# Fitting a nanobody to a small zinc finger protein

How does a binder grip a surface where large aromatic rings lie among acidic side chains? The rings offer nonpolar area to bury, while the carboxylates are costly to take out of water without a polar partner. This is the problem posed by a small CPxCG-related zinc finger protein from Actinomycetes, approached here with a nanobody.

Target sequence: MGEDWRLTGQEASLVGRPLRLARWVPYRPGWDHDHCEFCWAEISDDETSHADFSEAWVTADDNRTWVCPACFDDFRGRFGWTIVT

Starting nanobody: QVQLVESGGGLVQAGGSLRLSCAVSGRTSGVNILGWFRQAPGKEREFVAGITVKDDFTYVADSAKGRFTISRDNAKNSVYLQMDSLKPEDTALYYCAAIEYTFGYSYTTITIKIYWGQGTQVTVSS

Co-folded model of the target and the binder:
């Protein structure tokens, strides 16, 4: 296998972005989950335990792109993410 | 083990359409993503499109975005790739794939295993 299947060109939008570790909250009313940008694992605060994660990394400047803890560890060096508290 | 059998490949003129099918059988518990990869001669196998088993979230690689659509029919245990506006550079052997991933206890590690079908040839003539 060559390149990691999770890498689909995200460098154009994610290199150098600020990320913060956060509990998942809806982006707007009615928004009930997100997916990791790399592995597409479900990220939500679902009481029925459907979520793979309830806490994950999110782009701190717009709160729109989520990265699960495992993909964060795998790709933080490649993408040079800055950590925001 | 999960088993995957592709069909629907063929020869088509540029601008044309094809629909690939993948019959999914065997053990499917643990599969997180069903998808399509392709391999052109002399190139590495590359991701084309995927769909999550849990909630049918789809992603299509940038090279195929707007042209290819992935879907499932759970009643038929099948995954489809609708390919429209085909270009000669889409010529490749197309593989159905099942992706299992497991997170470690701390959720900071991921183990990935991919199961492959035999492939179906798509040839796009100019």
């Amino acid at each position: 296998m060559g390149e990691d299947w999770r890498l689909t060109g995200q460098e154009a939008s994610l290199v150098g972005r600020p990320l913060r570790l956060a509990r998942w909250v809806p982006y707007r009313p009615g928004w009930d989950h997100d997916h990791c940008e790399f592995c597409w694992a479900e990220i939500s605060d679902d009481e029925t335990s459907h979520a793979d994660f309830s806490e994950a990394w999110v782009t701190a400047d717009d709160n729109r792109t989520w990265v699960c803890p495992a993909c964060f560890d795998d790709f933080r060096g490649r993408f040079g993410w800055t950590i925001v508290t | 083990q999960v088993q995957l059998v592709e069909s629907g490949g063929g020869l088509v003129q540029a601008g044309g359409s094809l629909r690939l099918s993948c019959a999914v059988s065997g053990r499917t518990s643990g599969v997180n993503i069903l998808g399509w990869f392709r391999q052109a001669p002399g190139k590495e196998r590359e991701f084309v499109a995927g769909i999550t088993v849990k909630d049918d979230f789809t992603y299509v690689a940038d090279s195929a975005k707007g042209r290819f659509t992935i879907s499932r029919d759970n009643a038929k245990n099948s995954v489809y790739l609708q390919m429209d506006s085909l270009k000669p550079e889409d010529t490749a052997l197309y593989y159905c794939a099942a992706i299992e991933y497991t997170f470690g206890y701390s959720y900071t590690t991921i183990t990935i295993k991919i199961y492959w079908g035999q492939g179906t040839q798509v040839t796009v003539s100019s």

Residues are numbered sequentially along each chain, without an antibody numbering scheme. All structures and outcomes below are predictions from models, and none has been checked by experiment.

Initially, the nanobody's CDR2 lies against the target's H35 and W40, while CDR3 stretches from target W5 to F53 and A70. Each candidate is built on, and compared with, the best design so far.

## Candidate 1: Y107S and T108S

In CDR3, Y107 rests on the target's F53 and forms a backbone hydrogen bond with its A70, while T108 grazes target P69, A70 and D73.

Predicted binding is unchanged, and the starting design stays. S107 keeps both interactions, which suggests that a large ring is dispensable here.

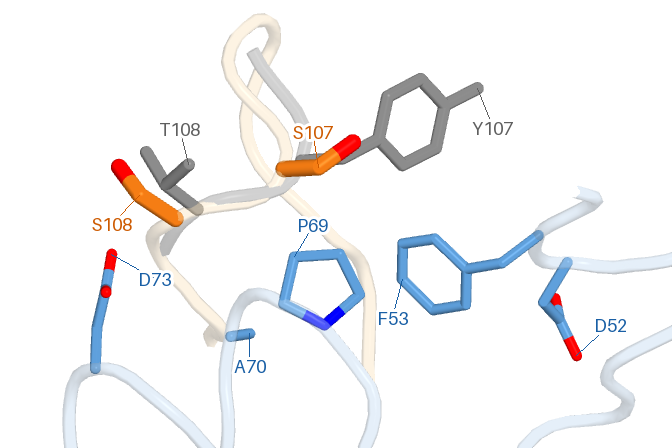
Y107S and T108S near target F53, A70 and D73, with old side chains gray, new ones orange and target residues blue. Throughout, dashed lines are the polar contacts of just the one model drawn; the discussion ignores those that don't recur across predictions.

## Candidate 2: T52S and I110D

The binder's T52, in CDR2, touches target W40, and I110, in CDR3, touches target A70.

The calculation strongly disfavors the pair, which is dropped. No reliable bound arrangement emerges, so new contacts cannot be read. Losing a methyl beside tryptophan or placing a charge in a nonpolar contact could each be costly.

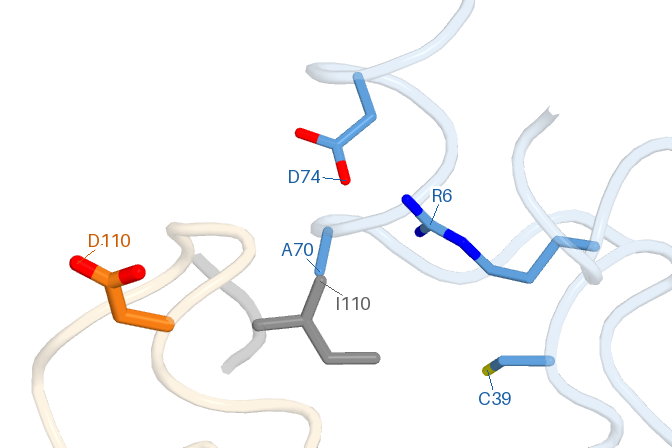
I110D laid onto the earlier design's pose, near target R6, C39, A70 and D74.

## Candidate 3: Y59R and T109K

Y59, in CDR2, lies against target T8 and W40 and hydrogen-bonds to T8. In CDR3, T109 only brushes target A70.

This candidate is predicted to bind more tightly and becomes the best design so far. R59 keeps the W40 contact and forms a salt bridge with target E37, while K109 remains peripheral. Arginine's ability to cover a ring and pair with an acid is a plausible explanation, though the mutations are not separated.

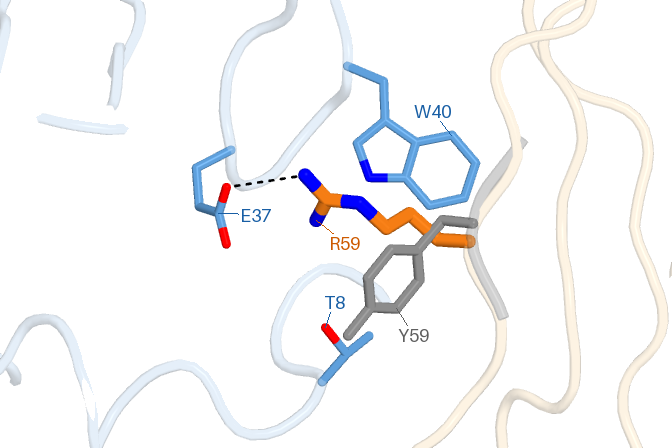
Y59R beside target T8, E37 and W40.

## Candidate 4: I51K, D55F and I114F

In CDR2, I51 skims target W40, and D55 hydrogen-bonds to target H33 and H35. I114, in CDR3, scarcely reaches target W5.

Predicted binding is reduced, so the set is discarded. F114 now meets W5, and F55 lies against both histidines and target E42, without the hydrogen bonds. The added bulk may not repay the lost polar pairing, or K51 may disturb the nanobody's fold.

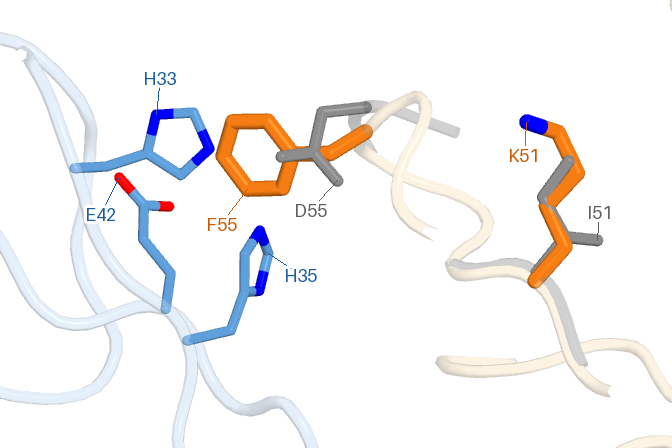
D55F and I51K, shown with target H33, H35 and E42.

## Candidate 5: R59Y and S106G

The binder's R59 bridges to target E37 and covers target W40. S106, in CDR3, has no lasting contact.

The result is inferior by the score and is not kept. Y59 recovers its hydrogen bond to target T8 but gives up the salt bridge. This supports arginine at 59, although G106 could also loosen the loop.

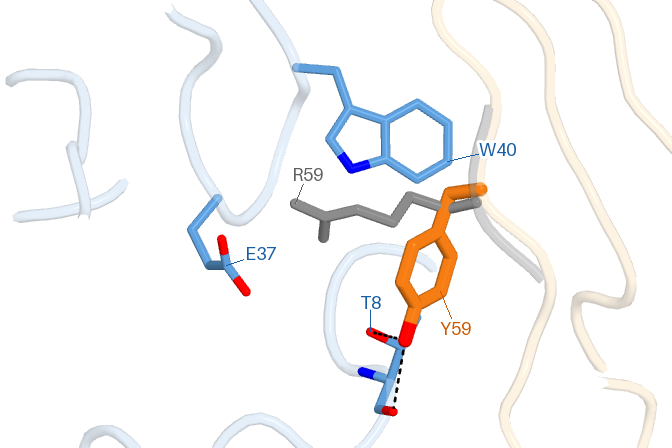
R59Y beside target T8, E37 and W40.

## Candidate 6: T108S and T111I

In CDR3, T108 now leans on target D73, whereas T111 makes no consistent contact.

The calculation shows no real preference, and neither mutation is adopted. S108 pulls back to a glancing touch and I111 stays uninvolved, suggesting that the D73 contact contributes little.

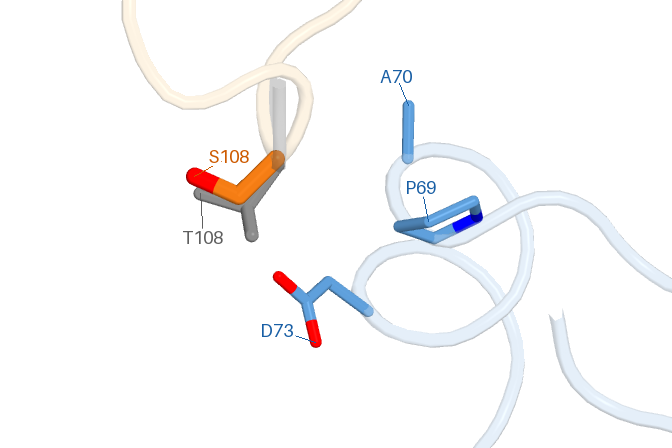
T108S near target P69, A70 and D73.

## Candidate 7: R59Y, Y105G and I110L

The binder's R59 pairs with target E37, Y105 has no stable partner, and I110 sits against target C39 and A70.

Predicted binding falls sharply, and the candidate is set aside. The salt bridge disappears, and L110 exchanges its contacts for target R6. The drop exceeds that of the earlier R59Y candidate, so isoleucine's shape may matter at 110, though G105 could contribute.

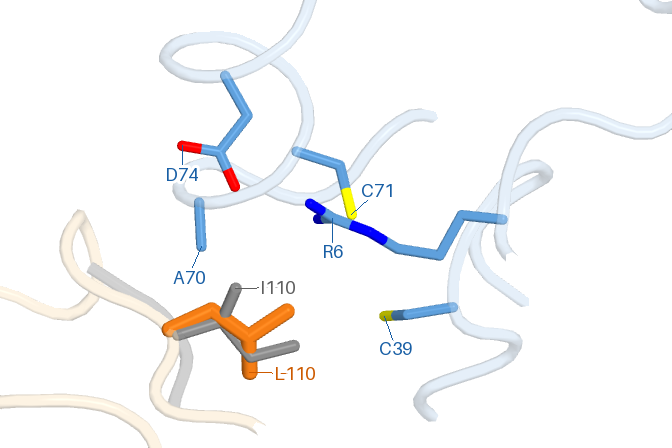
I110L among target R6, C39, A70, C71 and D74.

## Candidate 8: D55S and T108N

The binder's D55 hydrogen-bonds to target H33 and H35, and T108 touches target D73.

Predicted binding holds level, so the design stays as it is. S55 hydrogen-bonds to target E42 instead, binder K54 loses its salt bridge to that glutamate, and N108 still touches D73. One polar network apparently substitutes for another.

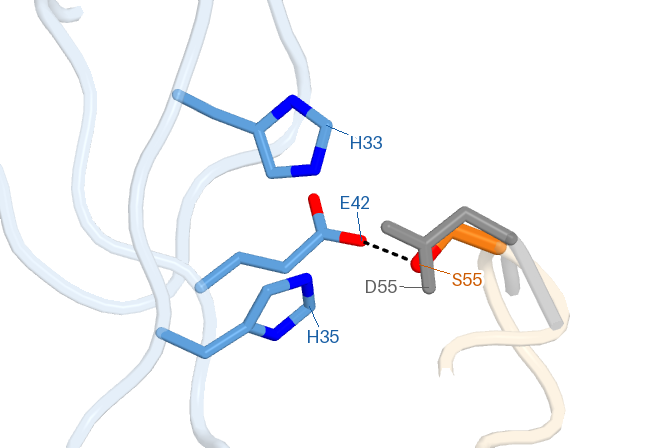
D55S beside target H33, H35 and E42.

## Candidate 9: R59L and Y101W

The binder's R59 engages target E37 and W40. Y101, in CDR3, nestles against target C39 and A41 and hydrogen-bonds to their backbone.

This pair is predicted to bind more weakly and is left behind. L59 covers W40 but cannot pair with E37. W101 reaches target D52 but loses the hydrogen bond to A41. Either missing polar interaction could explain the decline.

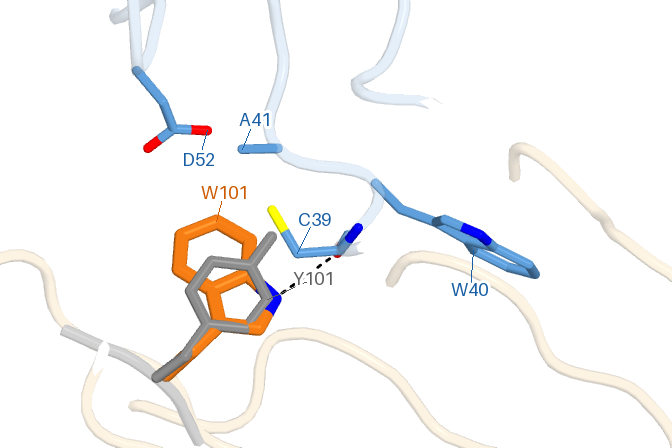
Y101W near target C39, W40, A41 and D52.

## Candidate 10: G50L and I99V

The binder's G50, in CDR2, lies just within reach of target W40, and I99, in CDR3, rests on target W5.

The candidate is far inferior by the score and is rejected. V99 still touches W5. L50 now presses on W40, while framework residue F47 loses contact with it. The leucine may take up space that the tryptophan needs, though the smaller valine could share the blame.

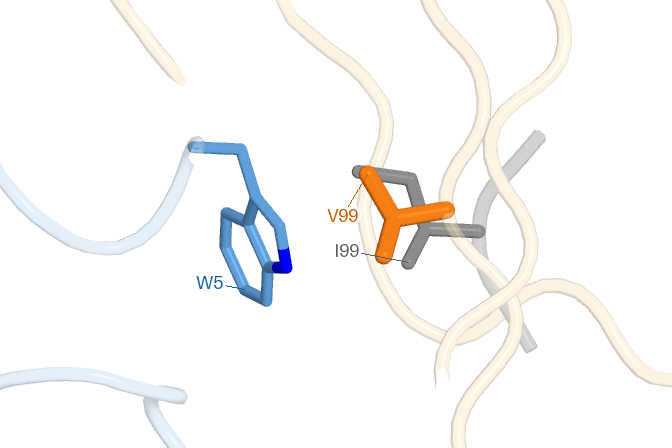
I99V beside target W5.

## Candidate 11: I99L and K109T

The binder's I99 contacts target W5, and K109 grazes target A70.

The calculation disfavors the pair, so it is not retained. Both replacements keep similar contacts, but binder Y101 loses its hold on target C39. A changed shape at 99 may shift CDR3, or removing a positive charge may cost attraction to this acidic target.

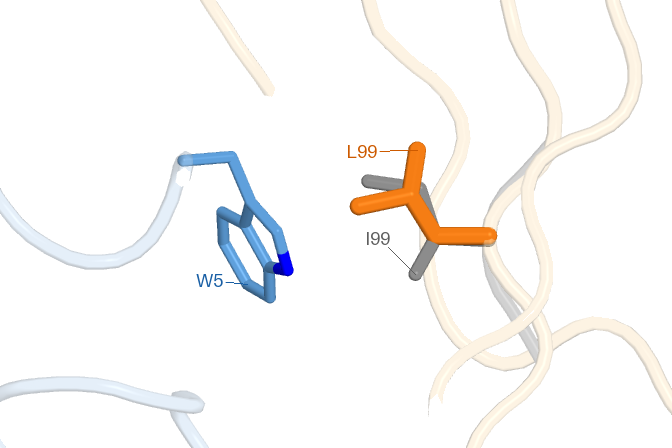
I99L beside target W5.

## Candidate 12: F103S and Y107F

F103, in CDR3, fits among target C39, A41, D52, F53 and A70. Binder Y107 touches target F53 and bonds to the A70 backbone.

Predicted binding is greatly reduced, and both mutations are dropped. S103 has no persistent contact, while F107 loses the backbone bond and only skims F53. Since position 107 tolerated serine, removing the ring at 103 is the likelier cause.

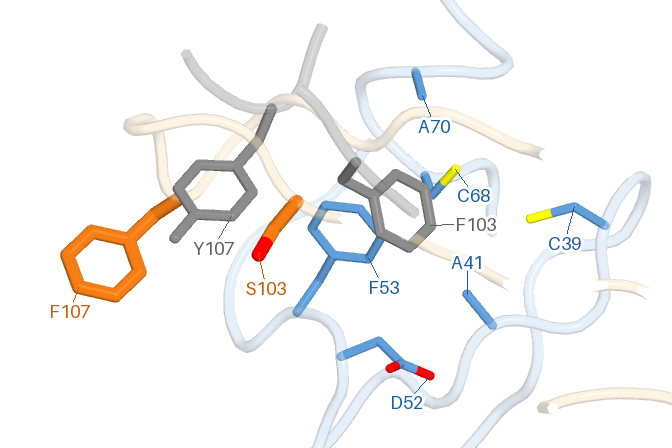
F103S and Y107F with target C39, A41, D52, F53, C68 and A70.

## Candidate 13: N32R and F57Y

N32, in CDR1, has no regular partner. F57, in CDR2, lies on target H35 and W40.

The calculation favors this candidate, making it the best design so far. R32 forms a salt bridge with target D52, Y57 preserves the ring contacts, and binder Y101 now also touches target W5. The new charge pair is a likely contributor, but its effect cannot be separated from the tyrosine's.

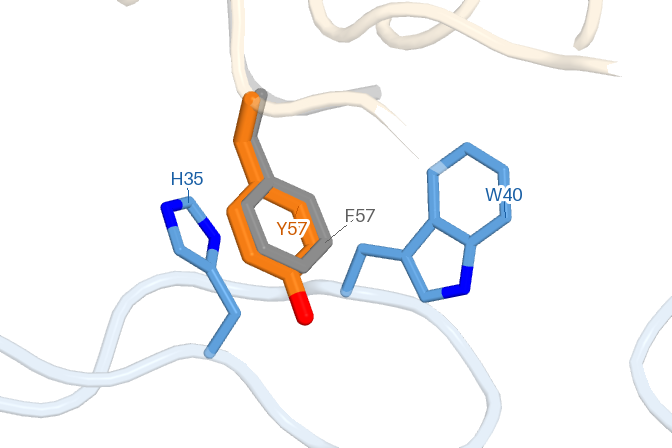
F57Y against target H35 and W40.

## Candidate 14: G30S and Y105G

Neither G30, in CDR1, nor Y105, in CDR3, holds a contact with the target.

Predicted binding is essentially unchanged, and the pair is not carried forward. The replacements also stay clear of the target. Y105G thus looks less likely to have caused candidate 7's large drop.

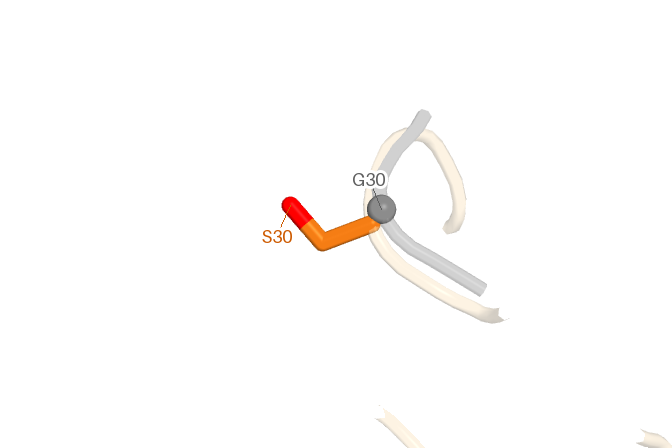
G30S, with no target residue close enough to draw.

## Candidate 15: G30S and G104A

The binder's G30 and G104, the latter in CDR3, both lack a steady target partner.

The candidate is about equal by the score, and the glycines stay. Neither new side chain engages the target, and the loops seem to accommodate these small additions.

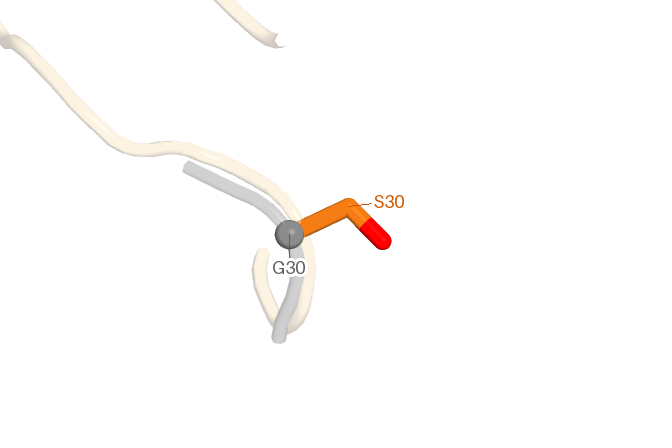
G30S, shown without target residues because none lies near enough.

## Candidate 16: T52D and F103L

The binder's T52 touches target W40, while F103 contacts target C39, A41, D52, F53, C68 and A70.

Much weaker binding is predicted, so neither mutation is kept. Binder D52 only brushes target H35 and W40, and L103 retains just target D52 and F53. Leucine probably underfills the site, and a carboxylate is a poor match for a tryptophan face.

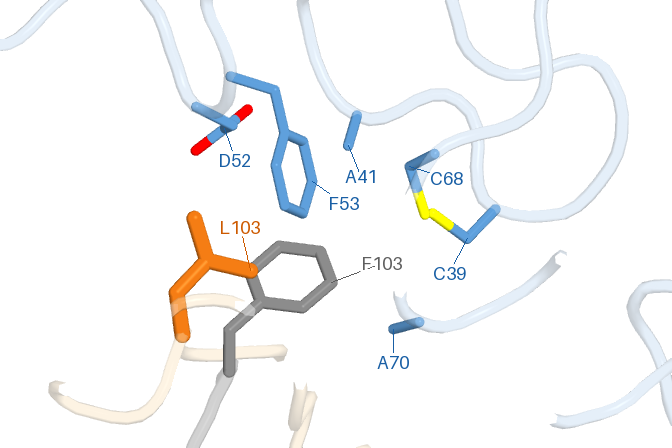
F103L among target C39, A41, D52, F53, C68 and A70.

## Candidate 17: I33L and Y107G

I33, in CDR1, touches both W5 and W40 of the target. Binder Y107 rests on target F53.

Predicted binding is reduced, and the pair is discarded. L33 reaches both tryptophans, while G107 gives up F53 but forms a backbone bond with target A70. Leucine may fit less closely, or glycine may make CDR3 too flexible; the contacts do not settle which.

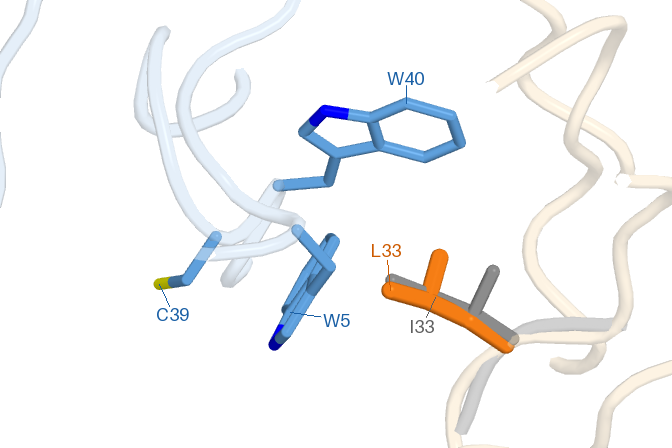
I33L near target W5, C39 and W40.

## Candidate 18: K54R, T111I and I112Y

K54, in CDR2, forms a salt bridge with target E42 and bonds to the backbone of target S49. In CDR3, T111 has no firm contact, and I112 touches target W5 and R6.

Predicted binding is improved, and this becomes the best design so far. R54 keeps the salt bridge and lies against target E42 and H50, Y112 rests on W5, and I111 remains uninvolved. As T111I appeared earlier in a neutral pair, the broader surfaces of arginine and tyrosine are the likelier contributors.

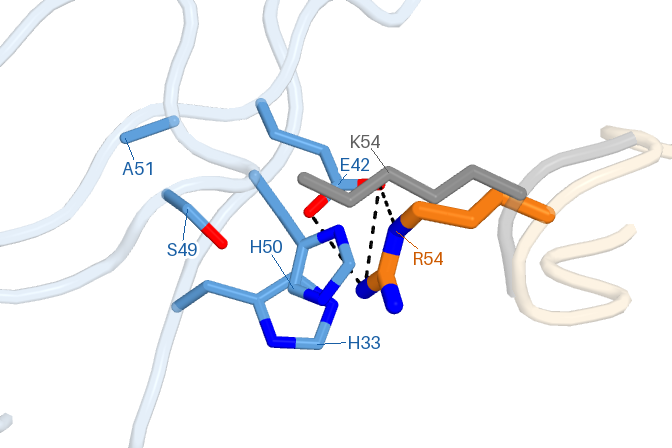
K54R near target H33, E42, S49, H50 and A51.

## Candidate 19: R54S, F103W and I110R

The binder's R54 engages target E42 and H50, F103 occupies the patch around target A41 and F53, and I110 touches target R6 and C39.

These mutations are heavily disfavored by the calculation and are not adopted. S54 loses its partners, W103 no longer reaches target C39, C68 or A70, and R110 brings positive charge near target R6. A lost salt bridge, an oversized ring and repulsion may all contribute.

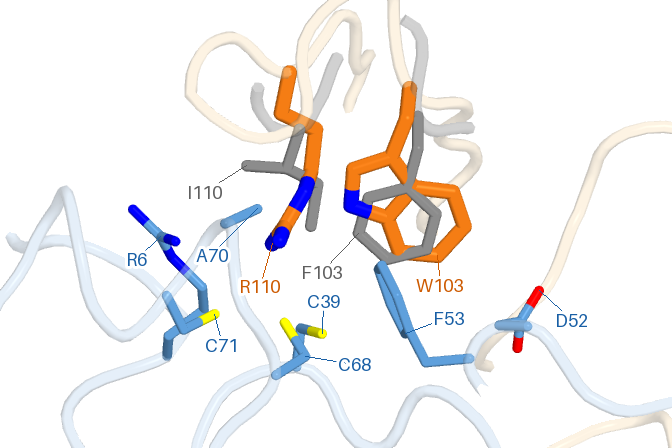
F103W and I110R with target R6, C39, D52, F53, C68, A70 and C71.

## What the target asks of a binder

Candidate 18 is the best design overall, carrying N32R, K54R, F57Y, Y59R, T109K, T111I and I112Y. It is predicted to bind much more tightly than the start, with a confidently modelled interface.

Final nanobody: QVQLVESGGGLVQAGGSLRLSCAVSGRTSGVRILGWFRQAPGKEREFVAGITVRDDYTRVADSAKGRFTISRDNAKNSVYLQMDSLKPEDTALYYCAAIEYTFGYSYTKIIYKIYWGQGTQVTVSS

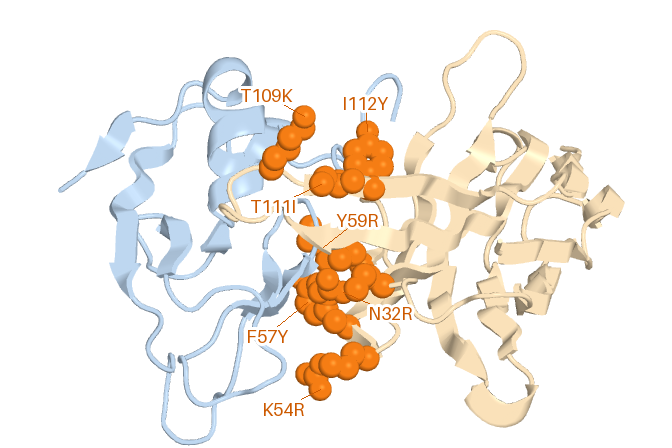
The final complex, with the target pale blue, the binder pale orange and side chains that differ from the start as orange spheres.

Because the mutations came in groups, preferences at single positions are inferences. The predictions favor close nonpolar contact with the target's tryptophans: binder I33, F47, T52 and Y57 around W40, and I33, I99, Y101 and Y112 around W5. They favor phenylalanine at binder position 103, against the target's A41, F53 and A70, and tyrosine at 101, bonded to the backbone of target C39 and A41.

Around this core, they favor arginines at binder positions 32, 54 and 59, paired with target D52, E42 and E37 respectively. Binder position 55 suits a small hydrogen-bonding side chain, while 30, 104, 105 and 108 appear tolerant.

The predictions argue against bulk at binder position 50 and against replacing T52, F103 or I110, since every candidate that did so fared far worse. Even similar hydrophobic residues at 33 and 99 appear only in disfavored candidates. Positive charge seems useful where it meets a target acid, and is best kept away from the target's R6.